# Mutations in an antibody Fv designed against a Rap1a immunity protein domain-containing protein

Target, from Bacteria candidate phyla: MKKVYGYVALACVVLAAGEAAAITGNDYQRLTPQERAMYVAGTLEGWIVADTVMRARPSAMFSTTFGQIVRCVSGRLSTAEVRTLVDRFVSRNPGERKQDMGQLVLLALDEACRK

Starting Fv, with heavy (HC) and light (LC) chains each numbered sequentially: VH: QVQLQQSGAELVKPGASVKLSCKASGYDFDIYVMYWVKQRPGQGLEWIGEIEAEEGLTNFNEKFKSKATLTVDKSSSTAYMQLSSLTSEDSAVYYCTRINFDEYWGQGTLVTVSA VL: DIQMTQSPASLSVSVGETVTITCRASENIYRLLAWYQQKQGKSPQLLVYAADELEDGVPSRFSGSGSGTQYSLKINSLQSEDFGSYYCQHHSAFTRTFGGGTKLEIK

The two are predicted to dock like this:
């Protein structure tokens, strides 16, 4: 009971703080594997919903790299696979760790989705 | 070339346990998620669960959470699934699979539970 | 848990006919749906991902469609190599669910 409540409270606090300010690659690396999985799940869910809304009202943005990346990973990759790709990207690119994690997730998936 | 080589057929008694193996080659085992799928004769496909090799994180179909245990041995690039407390309902072909931009399936392992 | 209801369970058709197989999800799955083909004695093969994206090498007579809770796989001008079983699959952040399958048989 006590340990379960502690983990839930920690996860809620981390997610709320992240929404108030973007976390960086350095912040991401200090998260546990489970916390990184939750971060990636939340990011992808938001992007999938955003892509769905944007497809209902087509714009030049859907011909961009962002829309193509979201659709590339949608329905093909689990959160665990995306987290692994993102973890590896952040690890291999120490000079990029100052950037916001949203940017780093996008760069990681762009690399993975290129032919 | 990517290969997923599964262990040979098993004939086991009710109540026993069995450990199936899936040896991967031709790709970086640590990056990708391994999935396990059940198919009873003449029946459909059921997802059992998944394991990512880097951190050992698992996700399960709730139906199989107490039935199956997933592990990996990174040094041999081998994934394992242990099935416990076997009943006739566990008689099936079990596949390991890596689903990423290029899909790969093992050849399947037939498990027959017979009194 | 998200439930996937696939229909029909089986279908007898002739070469050259057009076939539609459907999957209904118990809640919005945001086009996170794939279609698989399994020929007898073989492992499943991916046909369509993200509801309507054709996997490389899959013939253009296959097409996927749908949004929200309703999805379909259509096979135009059925060929003899298309007989077998078809499965939809949804995956969420943490789970995967197959539909019950559709066995496509030659009439």
């Amino acid at each position: 009971m006590k340990k379960v409540y502690g983990y839930v409270a920690l996860a809620c606090v981390v997610l709320a703080a992240g929404e108030a300010a973007a976390i960086t690659g350095n912040d991401y690396q200090r998260l546990t594997p489970q916390e990184r999985a939750m971060y990636v799940a939340g990011t992808l869910e938001g992007w999938i919903v955003a892509d769905t809304v944007m497809r209902a009202r087509p714009s030049a943005m859907f011909s961009t790299t962002f829309g193509q990346i979201v659709r590339c990973v949608s329905g093909r990759l689990s959160t665990a696979e995306v987290r692994t790709l993102v973890d590896r990207f952040v690890s291999r690119n120490p000079g990029e760790r100052k950037q916001d994690m949203g940017q780093l997730v996008l760069l990681a998936l762009d690399e993975a989705c290129r032919k | 070339q990517v290969q997923l080589q599964q262990s040979g057929a098993e004939l086991v008694k009710p109540g026993a346990s069995v450990k199936l193996s899936c040896k991967a080659s031709g790709y970086d085992f640590d990056i990708y998620v391994m999935y396990w799928v059940k198919q009873r004769p003449g029946q459909g496909l059921e997802w059992i669960g998944e394991i990512e090799a880097e951190e050992g994180l698992t996700n399960f179909n709730e139906k199989f959470k107490s039935k199956a245990t997933l592990t990996v041995d990174k040094s041999s690039s081998t994934a394992y699934m242990q099935l416990s407390s076997l009943t006739s309902e566990d008689s099936a072909v079990y596949y390991c699979t890596r689903i990423n931009f290029d899909e790969y399936w093992g050849q399947g392992t037939l498990v027959t539970v017979s009194a | 848990d998200i439930q996937m209801t696939q229909s029909p369970a089986s279908l007898s058709v002739s070469v050259g006919e057009t076939v539609t197989i459907t999957c209904r999800a118990s809640e919005n799955i945001y086009r996170l749906l794939a279609w698989y083909q399994q020929k007898q004695g073989k492992s499943p093969q991916l046909l369509v991902y993200a509801a309507d994206e054709l996997e490389d090498g899959v013939p253009s007579r296959f097409s996927g469609s749908g949004s929200g809770t309703q999805y379909s796989l259509k096979i135009n001008s059925l060929q003899s190599e298309d007989f077998g079983s078809y499965y939809c699959q949804h995956h969420s952040a943490f789970t995967r669910t197959f539909g019950g399958g559709t066995k496509l048989e030659i009439k």

All structures and binding effects described here came from computation rather than measurement.

## HC Ile99Asp

HC Ile99, in CDR-H3, lightly contacted target Arg76, Leu77 and Glu81. The predicted effect of Ile99Asp on binding, judged against the starting sequence, was a reduction. No reliable pose emerged, although a carboxylate beside target Glu81 may have been repulsive. The mutation was discarded.

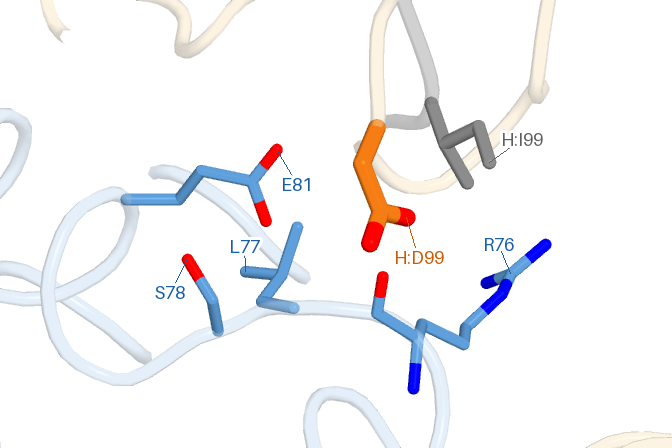
HC Ile99Asp near target Arg76, Leu77, Ser78 and Glu81, with the old side chain gray, the new one orange and target residues blue. Here and below, any dashes link polar atoms that lie close in one sampled model; the text counts only contacts that most of the models share.

## HC Asp28Glu/Leu57Ile

HC Asp28 (CDR-H1) grazed target Arg88, and HC Leu57 (CDR-H2) rested against target Pro33. For binding, the pair was predicted to be harmful and was dropped. Both mutations were conservative, and without a dependable pose the loss went unexplained.

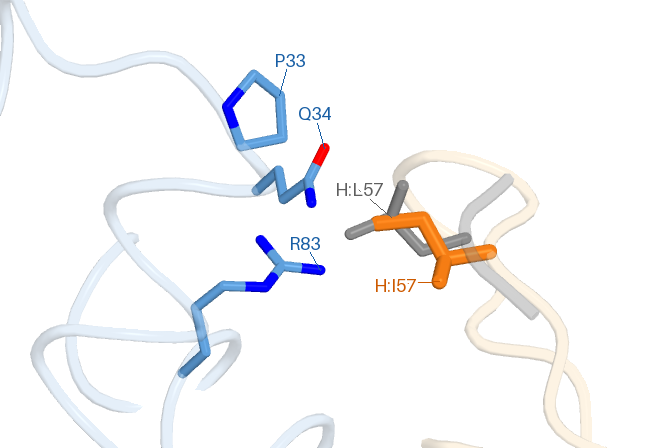
HC Leu57Ile with target Pro33, Gln34 and Arg83.

## LC Arg31Tyr/Ala93Ser

LC Arg31 (CDR-L1) lay near the like-charged target Arg55, while the backbone of LC Ala93 (CDR-L3) hydrogen-bonded to target Thr79. Predicted affinity increased relative to the parent sequence, and both mutations were carried forward. LC Tyr31 lay against target Thr52 and Arg55, and LC Ser93 added a hydrogen bond to target Glu45 while keeping the backbone bond. Relief of repulsion and the new hydroxyl could each have contributed.

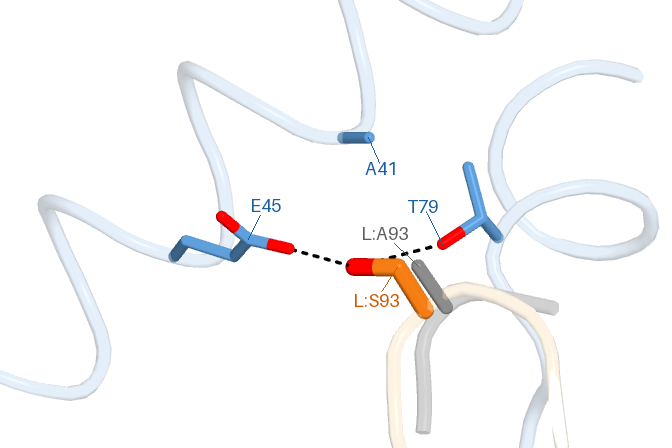
LC Ala93Ser with target Ala41, Glu45 and Thr79.

## HC Val33Pro

HC Val33 (CDR-H1) contacted target Ala80 and Glu81. The Val33Pro variant was predicted to bind about as strongly as the parent sequence, which was retained. Proline kept both contacts, suggesting that another compact, nonpolar residue could fill this space. Nearby, HC Tyr32 gained contact with target Glu81 as HC Tyr35 lost its hydrogen bond to it.

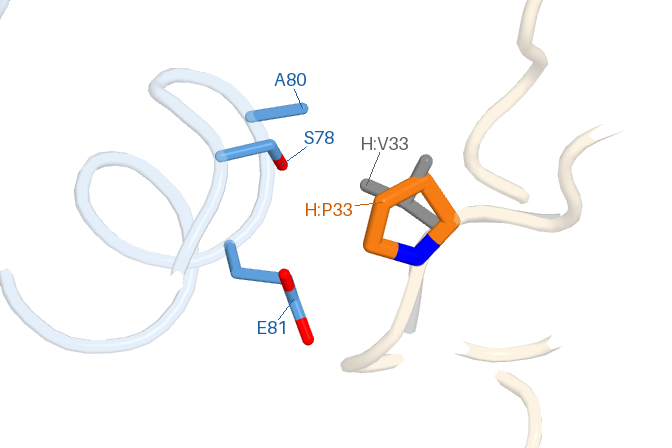
HC Val33Pro with target Ser78, Ala80 and Glu81.

## HC Leu57Lys and LC Ala50Thr

HC Leu57 contacted target Pro33 and Gln34. LC Ala50 (CDR-L2) sat against target Arg71 and Ser74, bonding backbone to backbone with the latter. The double mutant was a much weaker predicted hit than the parent sequence and was rejected. No pose could be assigned with confidence. Lysine may have suited the proline surface poorly, or threonine may have crowded the close backbone approach.

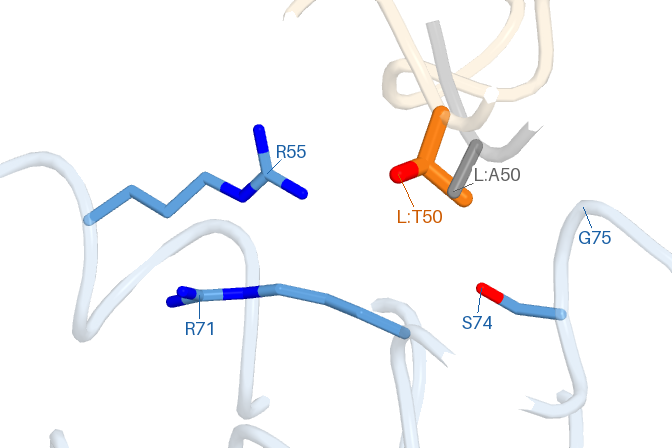
LC Ala50Thr with target Arg55, Arg71, Ser74 and Gly75.

## HC Glu55Asp/Ile99Leu

HC Glu55 (CDR-H2) lay against target Pro33, and HC Ile99 skimmed target Arg76, Leu77 and Glu81. The computed outcome was a loss of binding, so neither mutation was kept. HC Asp55 traded the proline contact for a salt bridge with target Arg83, HC Leu99 remained as marginal as isoleucine, and LC Tyr30 lost contact with target Ile48. The bridge apparently did not offset the lost packing.

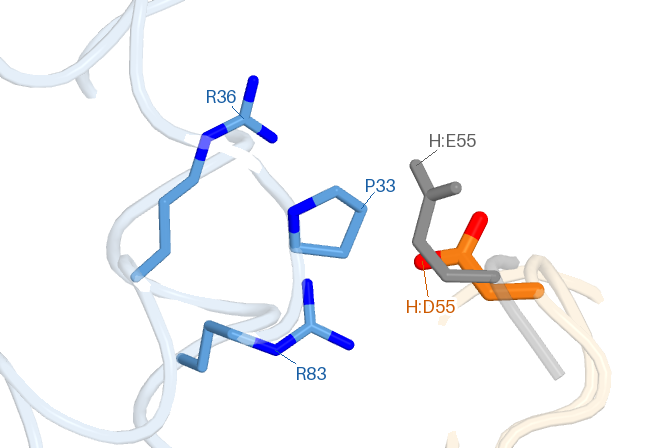
HC Glu55Asp with target Pro33, Arg36 and Arg83.

## HC Ile99Thr and LC Ser92Asp

HC Ile99 still made only glancing contact with target Arg76, Leu77 and Glu81, and LC Ser92 (CDR-L3) had no persistent partner. The predicted effect on binding was an improvement, and this design became the parent sequence. HC Thr99 and the backbone of HC Asn100 both hydrogen-bonded to target Glu81, while LC Asp92 remained unengaged. A small, neutral donor plausibly suited that carboxylate better than isoleucine, leucine or aspartate had, although the two mutations were not separated.

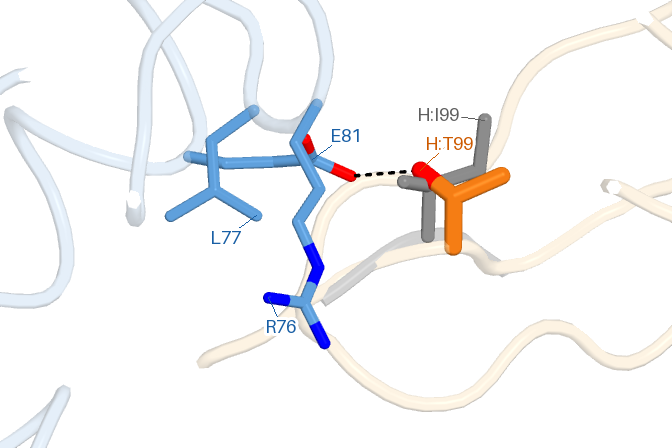
HC Ile99Thr with target Arg76, Leu77 and Glu81.

## HC Met34Ser

HC Met34 (CDR-H1) made no lasting contact with the target. For binding, Met34Ser was predicted to be beneficial and was carried forward. Serine made no steady contact either, but the HC Asp30 backbone gained a hydrogen bond to target Arg88, and HC Ile31 settled against target Thr84 and Leu85. The smaller side chain probably acted indirectly, letting the loop reposition along this target helix.

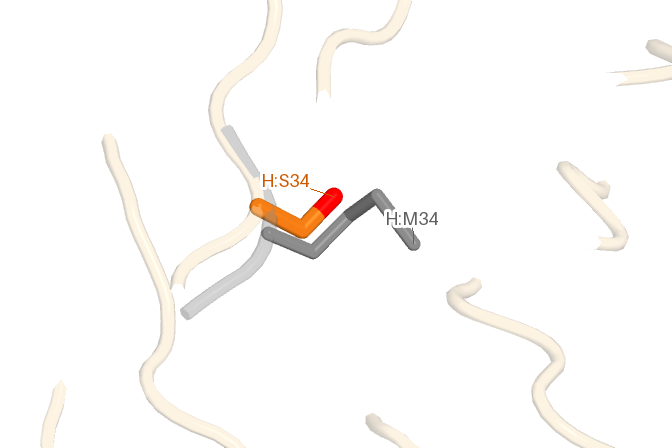
HC Met34Ser, with no target residue near enough to be drawn.

## LC His91Tyr/Ser93Phe

In CDR-L3, LC His91 contacted target Gly75, and LC Ser93 hydrogen-bonded to target Glu45 and Thr79. Predicted affinity decreased, and the parent sequence stood. LC Tyr91 reached target Ser78 and bonded to Thr79, while LC Phe93 lay against target Leu44, Glu45 and Ile48. The added aromatic contacts may not have repaid the loss of the serine's bond to target Glu45.

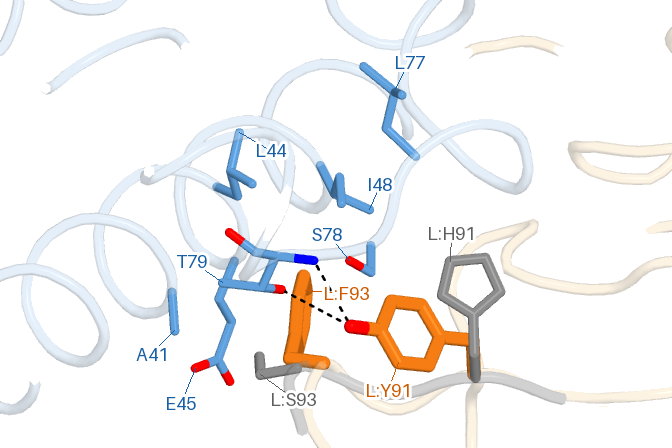
LC His91Tyr/Ser93Phe with target Ala41, Leu44, Glu45, Ile48, Leu77, Ser78 and Thr79.

## HC Val33Trp/Glu52Met

HC Val33 contacted target Ala80 and Glu81. HC Glu52 (CDR-H2) touched target Ala80 and Thr84 and formed a salt bridge with Arg83. The variant was predicted to bind far less strongly and was discarded. HC Trp33 extended to target Thr84, HC Met52 merely brushed target Arg88, and the pose shifted, undoing the contacts gained with HC Ser34. Both the bulky indole and the missing carboxylate were plausible causes.

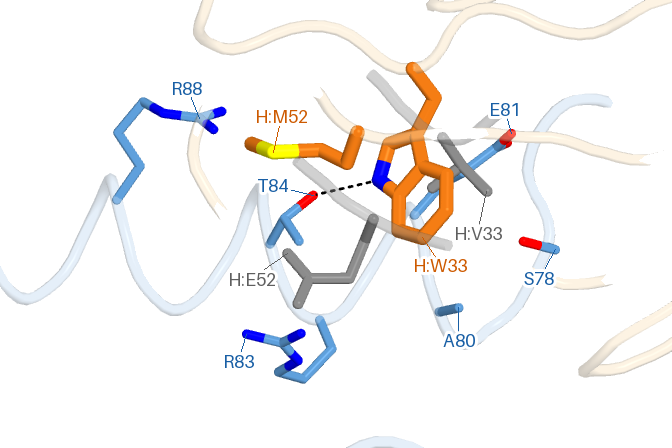
HC Val33Trp/Glu52Met with target Ser78, Ala80, Glu81, Arg83, Thr84 and Arg88.

## HC Ile31Arg and LC Glu55Tyr

HC Ile31 (CDR-H1) lay along target Thr84, Leu85 and Arg88, whereas LC Glu55 (CDR-L2) had no stable partner in the parent sequence. The double mutant was a weaker predicted hit and was not retained. HC Arg31 kept only the Arg88 contact and placed positive charge near target Arg88 and Arg92, while LC Tyr55 grazed target Arg76. Repulsion and lost nonpolar packing were the likeliest explanation.

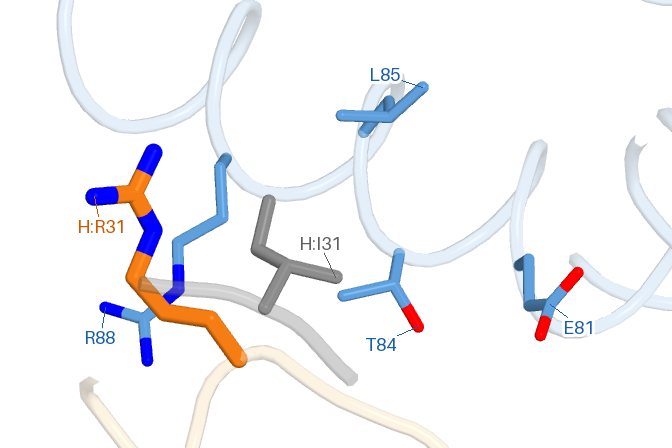
HC Ile31Arg with target Glu81, Thr84, Leu85 and Arg88.

## HC Thr99Gln/Phe101Leu

HC Thr99 hydrogen-bonded to target Glu81. HC Phe101 (CDR-H3) nestled among target Cys72, Arg76, Leu77, Ala112 and Cys113, its backbone bonded to Arg76. The modelled outcome was a loss of binding, and the pair was dropped. HC Gln99 bonded to the target Arg76 backbone instead of Glu81, and HC Leu101 retained only target Arg76 and Leu77. Either the redirected donor or the reduced packing could have been responsible.

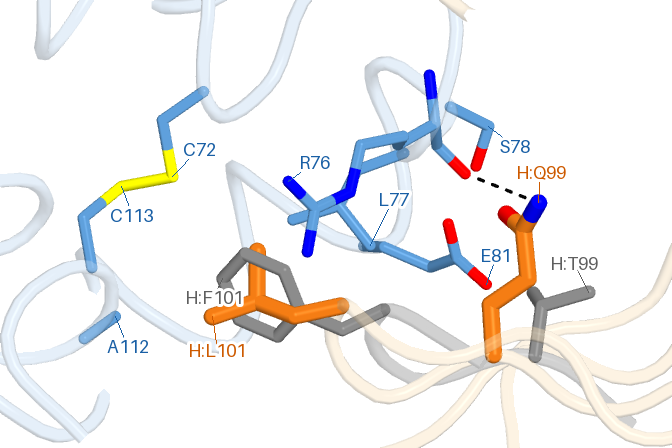
HC Thr99Gln/Phe101Leu with target Cys72, Arg76, Leu77, Ser78, Glu81, Ala112 and Cys113.

## HC Thr99Val and LC Arg96Asp

HC Thr99 donated its hydrogen bond to target Glu81, and LC Arg96 (CDR-L3) lightly touched target Ser78 and Glu81. The predicted effect on binding was a large reduction, leaving the parent sequence unchanged. Valine, similar in shape but lacking the hydroxyl, lost that bond, and the HC Asn100 backbone bond also disappeared. LC Asp96 had no steady contact, but reversing a charge near target Glu81 may have compounded the loss.

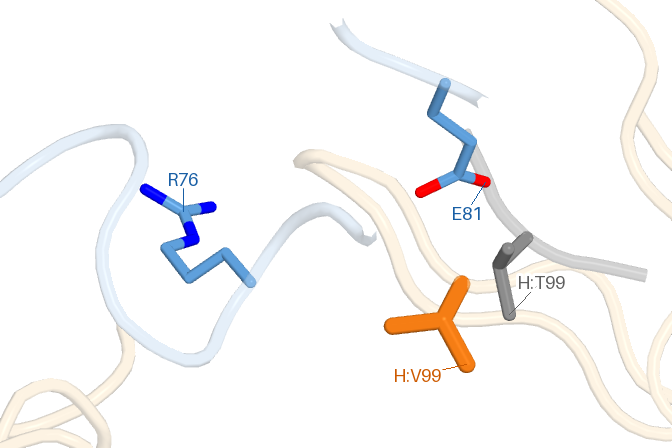
HC Thr99Val with target Arg76 and Glu81.

## LC Tyr31Gln/Ser93Ile

LC Tyr31 lay against target Thr52 and Arg55, and LC Ser93 bonded to target Glu45 and Thr79. For binding, the pair was computed to be harmful and was rejected. LC Gln31 exchanged the ring's packing for a hydrogen bond to target Arg55. LC Ile93 contacted target Ala41, Glu45 and Thr79 but, like phenylalanine, could not bond to the Glu45 carboxylate. Both changes may have mattered.

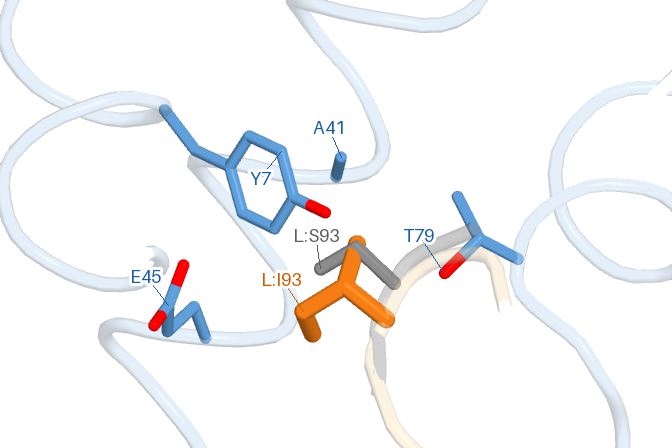
LC Ser93Ile with target Tyr7, Ala41, Glu45 and Thr79.

## HC Phe101Leu

HC Phe101 filled the site lined by target Cys72, Arg76, Leu77, Ala112 and Cys113. Predicted affinity decreased with Phe101Leu alone, and phenylalanine was kept. Leucine preserved the backbone bond to target Arg76 and touched Leu77 and Ala112, but reached neither cysteine. The site appeared to need the larger, flat ring.

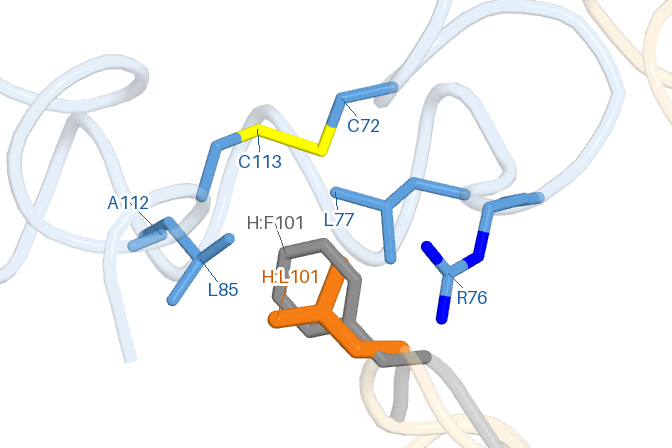
HC Phe101Leu with target Cys72, Arg76, Leu77, Leu85, Ala112 and Cys113.

## HC Val33Asn/Phe101Tyr

HC Val33 contacted target Ala80 and Glu81, and HC Phe101 occupied the site between target Leu77 and the cysteines. The variant was predicted to bind much less strongly and was discarded. HC Asn33 hydrogen-bonded to target Ser78 and Glu81 but left Ala80, while HC Tyr101 lost target Leu77 and Ala112. Polar groups may have fitted these largely nonpolar contacts poorly, though neither mutation was tested alone.

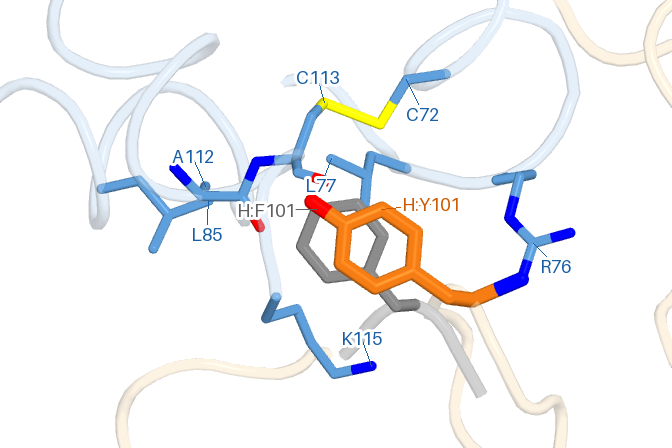
HC Phe101Tyr with target Cys72, Arg76, Leu77, Leu85, Ala112, Cys113 and Lys115.

## Final design and target preferences

The best design combined HC Met34Ser/Ile99Thr with LC Arg31Tyr/Ser92Asp/Ala93Ser. It was predicted to bind far better than the starting Fv, with moderate confidence in the modelled interface.

Final sequence: VH: QVQLQQSGAELVKPGASVKLSCKASGYDFDIYVSYWVKQRPGQGLEWIGEIEAEEGLTNFNEKFKSKATLTVDKSSSTAYMQLSSLTSEDSAVYYCTRTNFDEYWGQGTLVTVSA VL: DIQMTQSPASLSVSVGETVTITCRASENIYYLLAWYQQKQGKSPQLLVYAADELEDGVPSRFSGSGSGTQYSLKINSLQSEDFGSYYCQHHDSFTRTFGGGTKLEIK

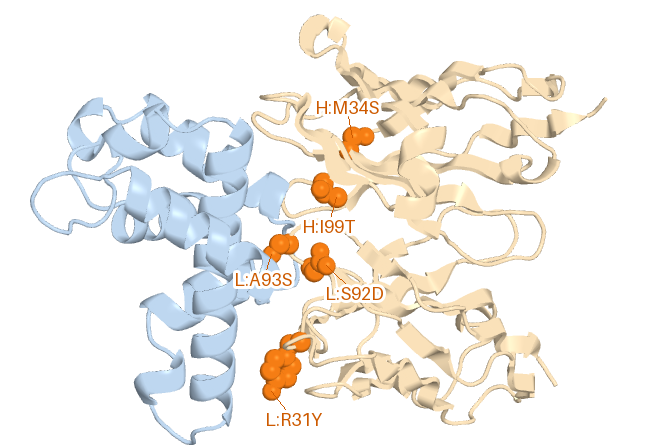
The final complex, with the target pale blue, the binder pale orange and side chains that differ from the start shown as orange spheres.

The predictions favored phenylalanine at HC 101, between target Leu77, Ala112 and the cysteines, and compact nonpolar residues at HC 31 and 33 against the helix bearing target Ala80, Thr84 and Leu85. Serine at HC 34 appeared to help seat that loop. The preferred designs offered small hydroxyl donors to target carboxylates, HC Thr99 to Glu81 and LC Ser93 to Glu45, and placed LC Tyr31 against target Thr52 and Arg55. These last preferences were inferred largely from paired mutations.

Acidic HC 52, HC 54 and LC 52 complemented target Arg83, Arg88 and Arg55, respectively. HC Leu57 covered target Pro33, LC Ala50 closely approached the target backbone, and LC Tyr30 and Phe94 supplied further aromatic packing that was never varied.

The predictions disfavored aspartate at HC 99 and leucine at HC 101. Paired mutations also argued against positive charge facing the target's arginines, bulky or polar residues at HC 33, and replacement of either hydroxyl donor, even where the substitute made new contacts.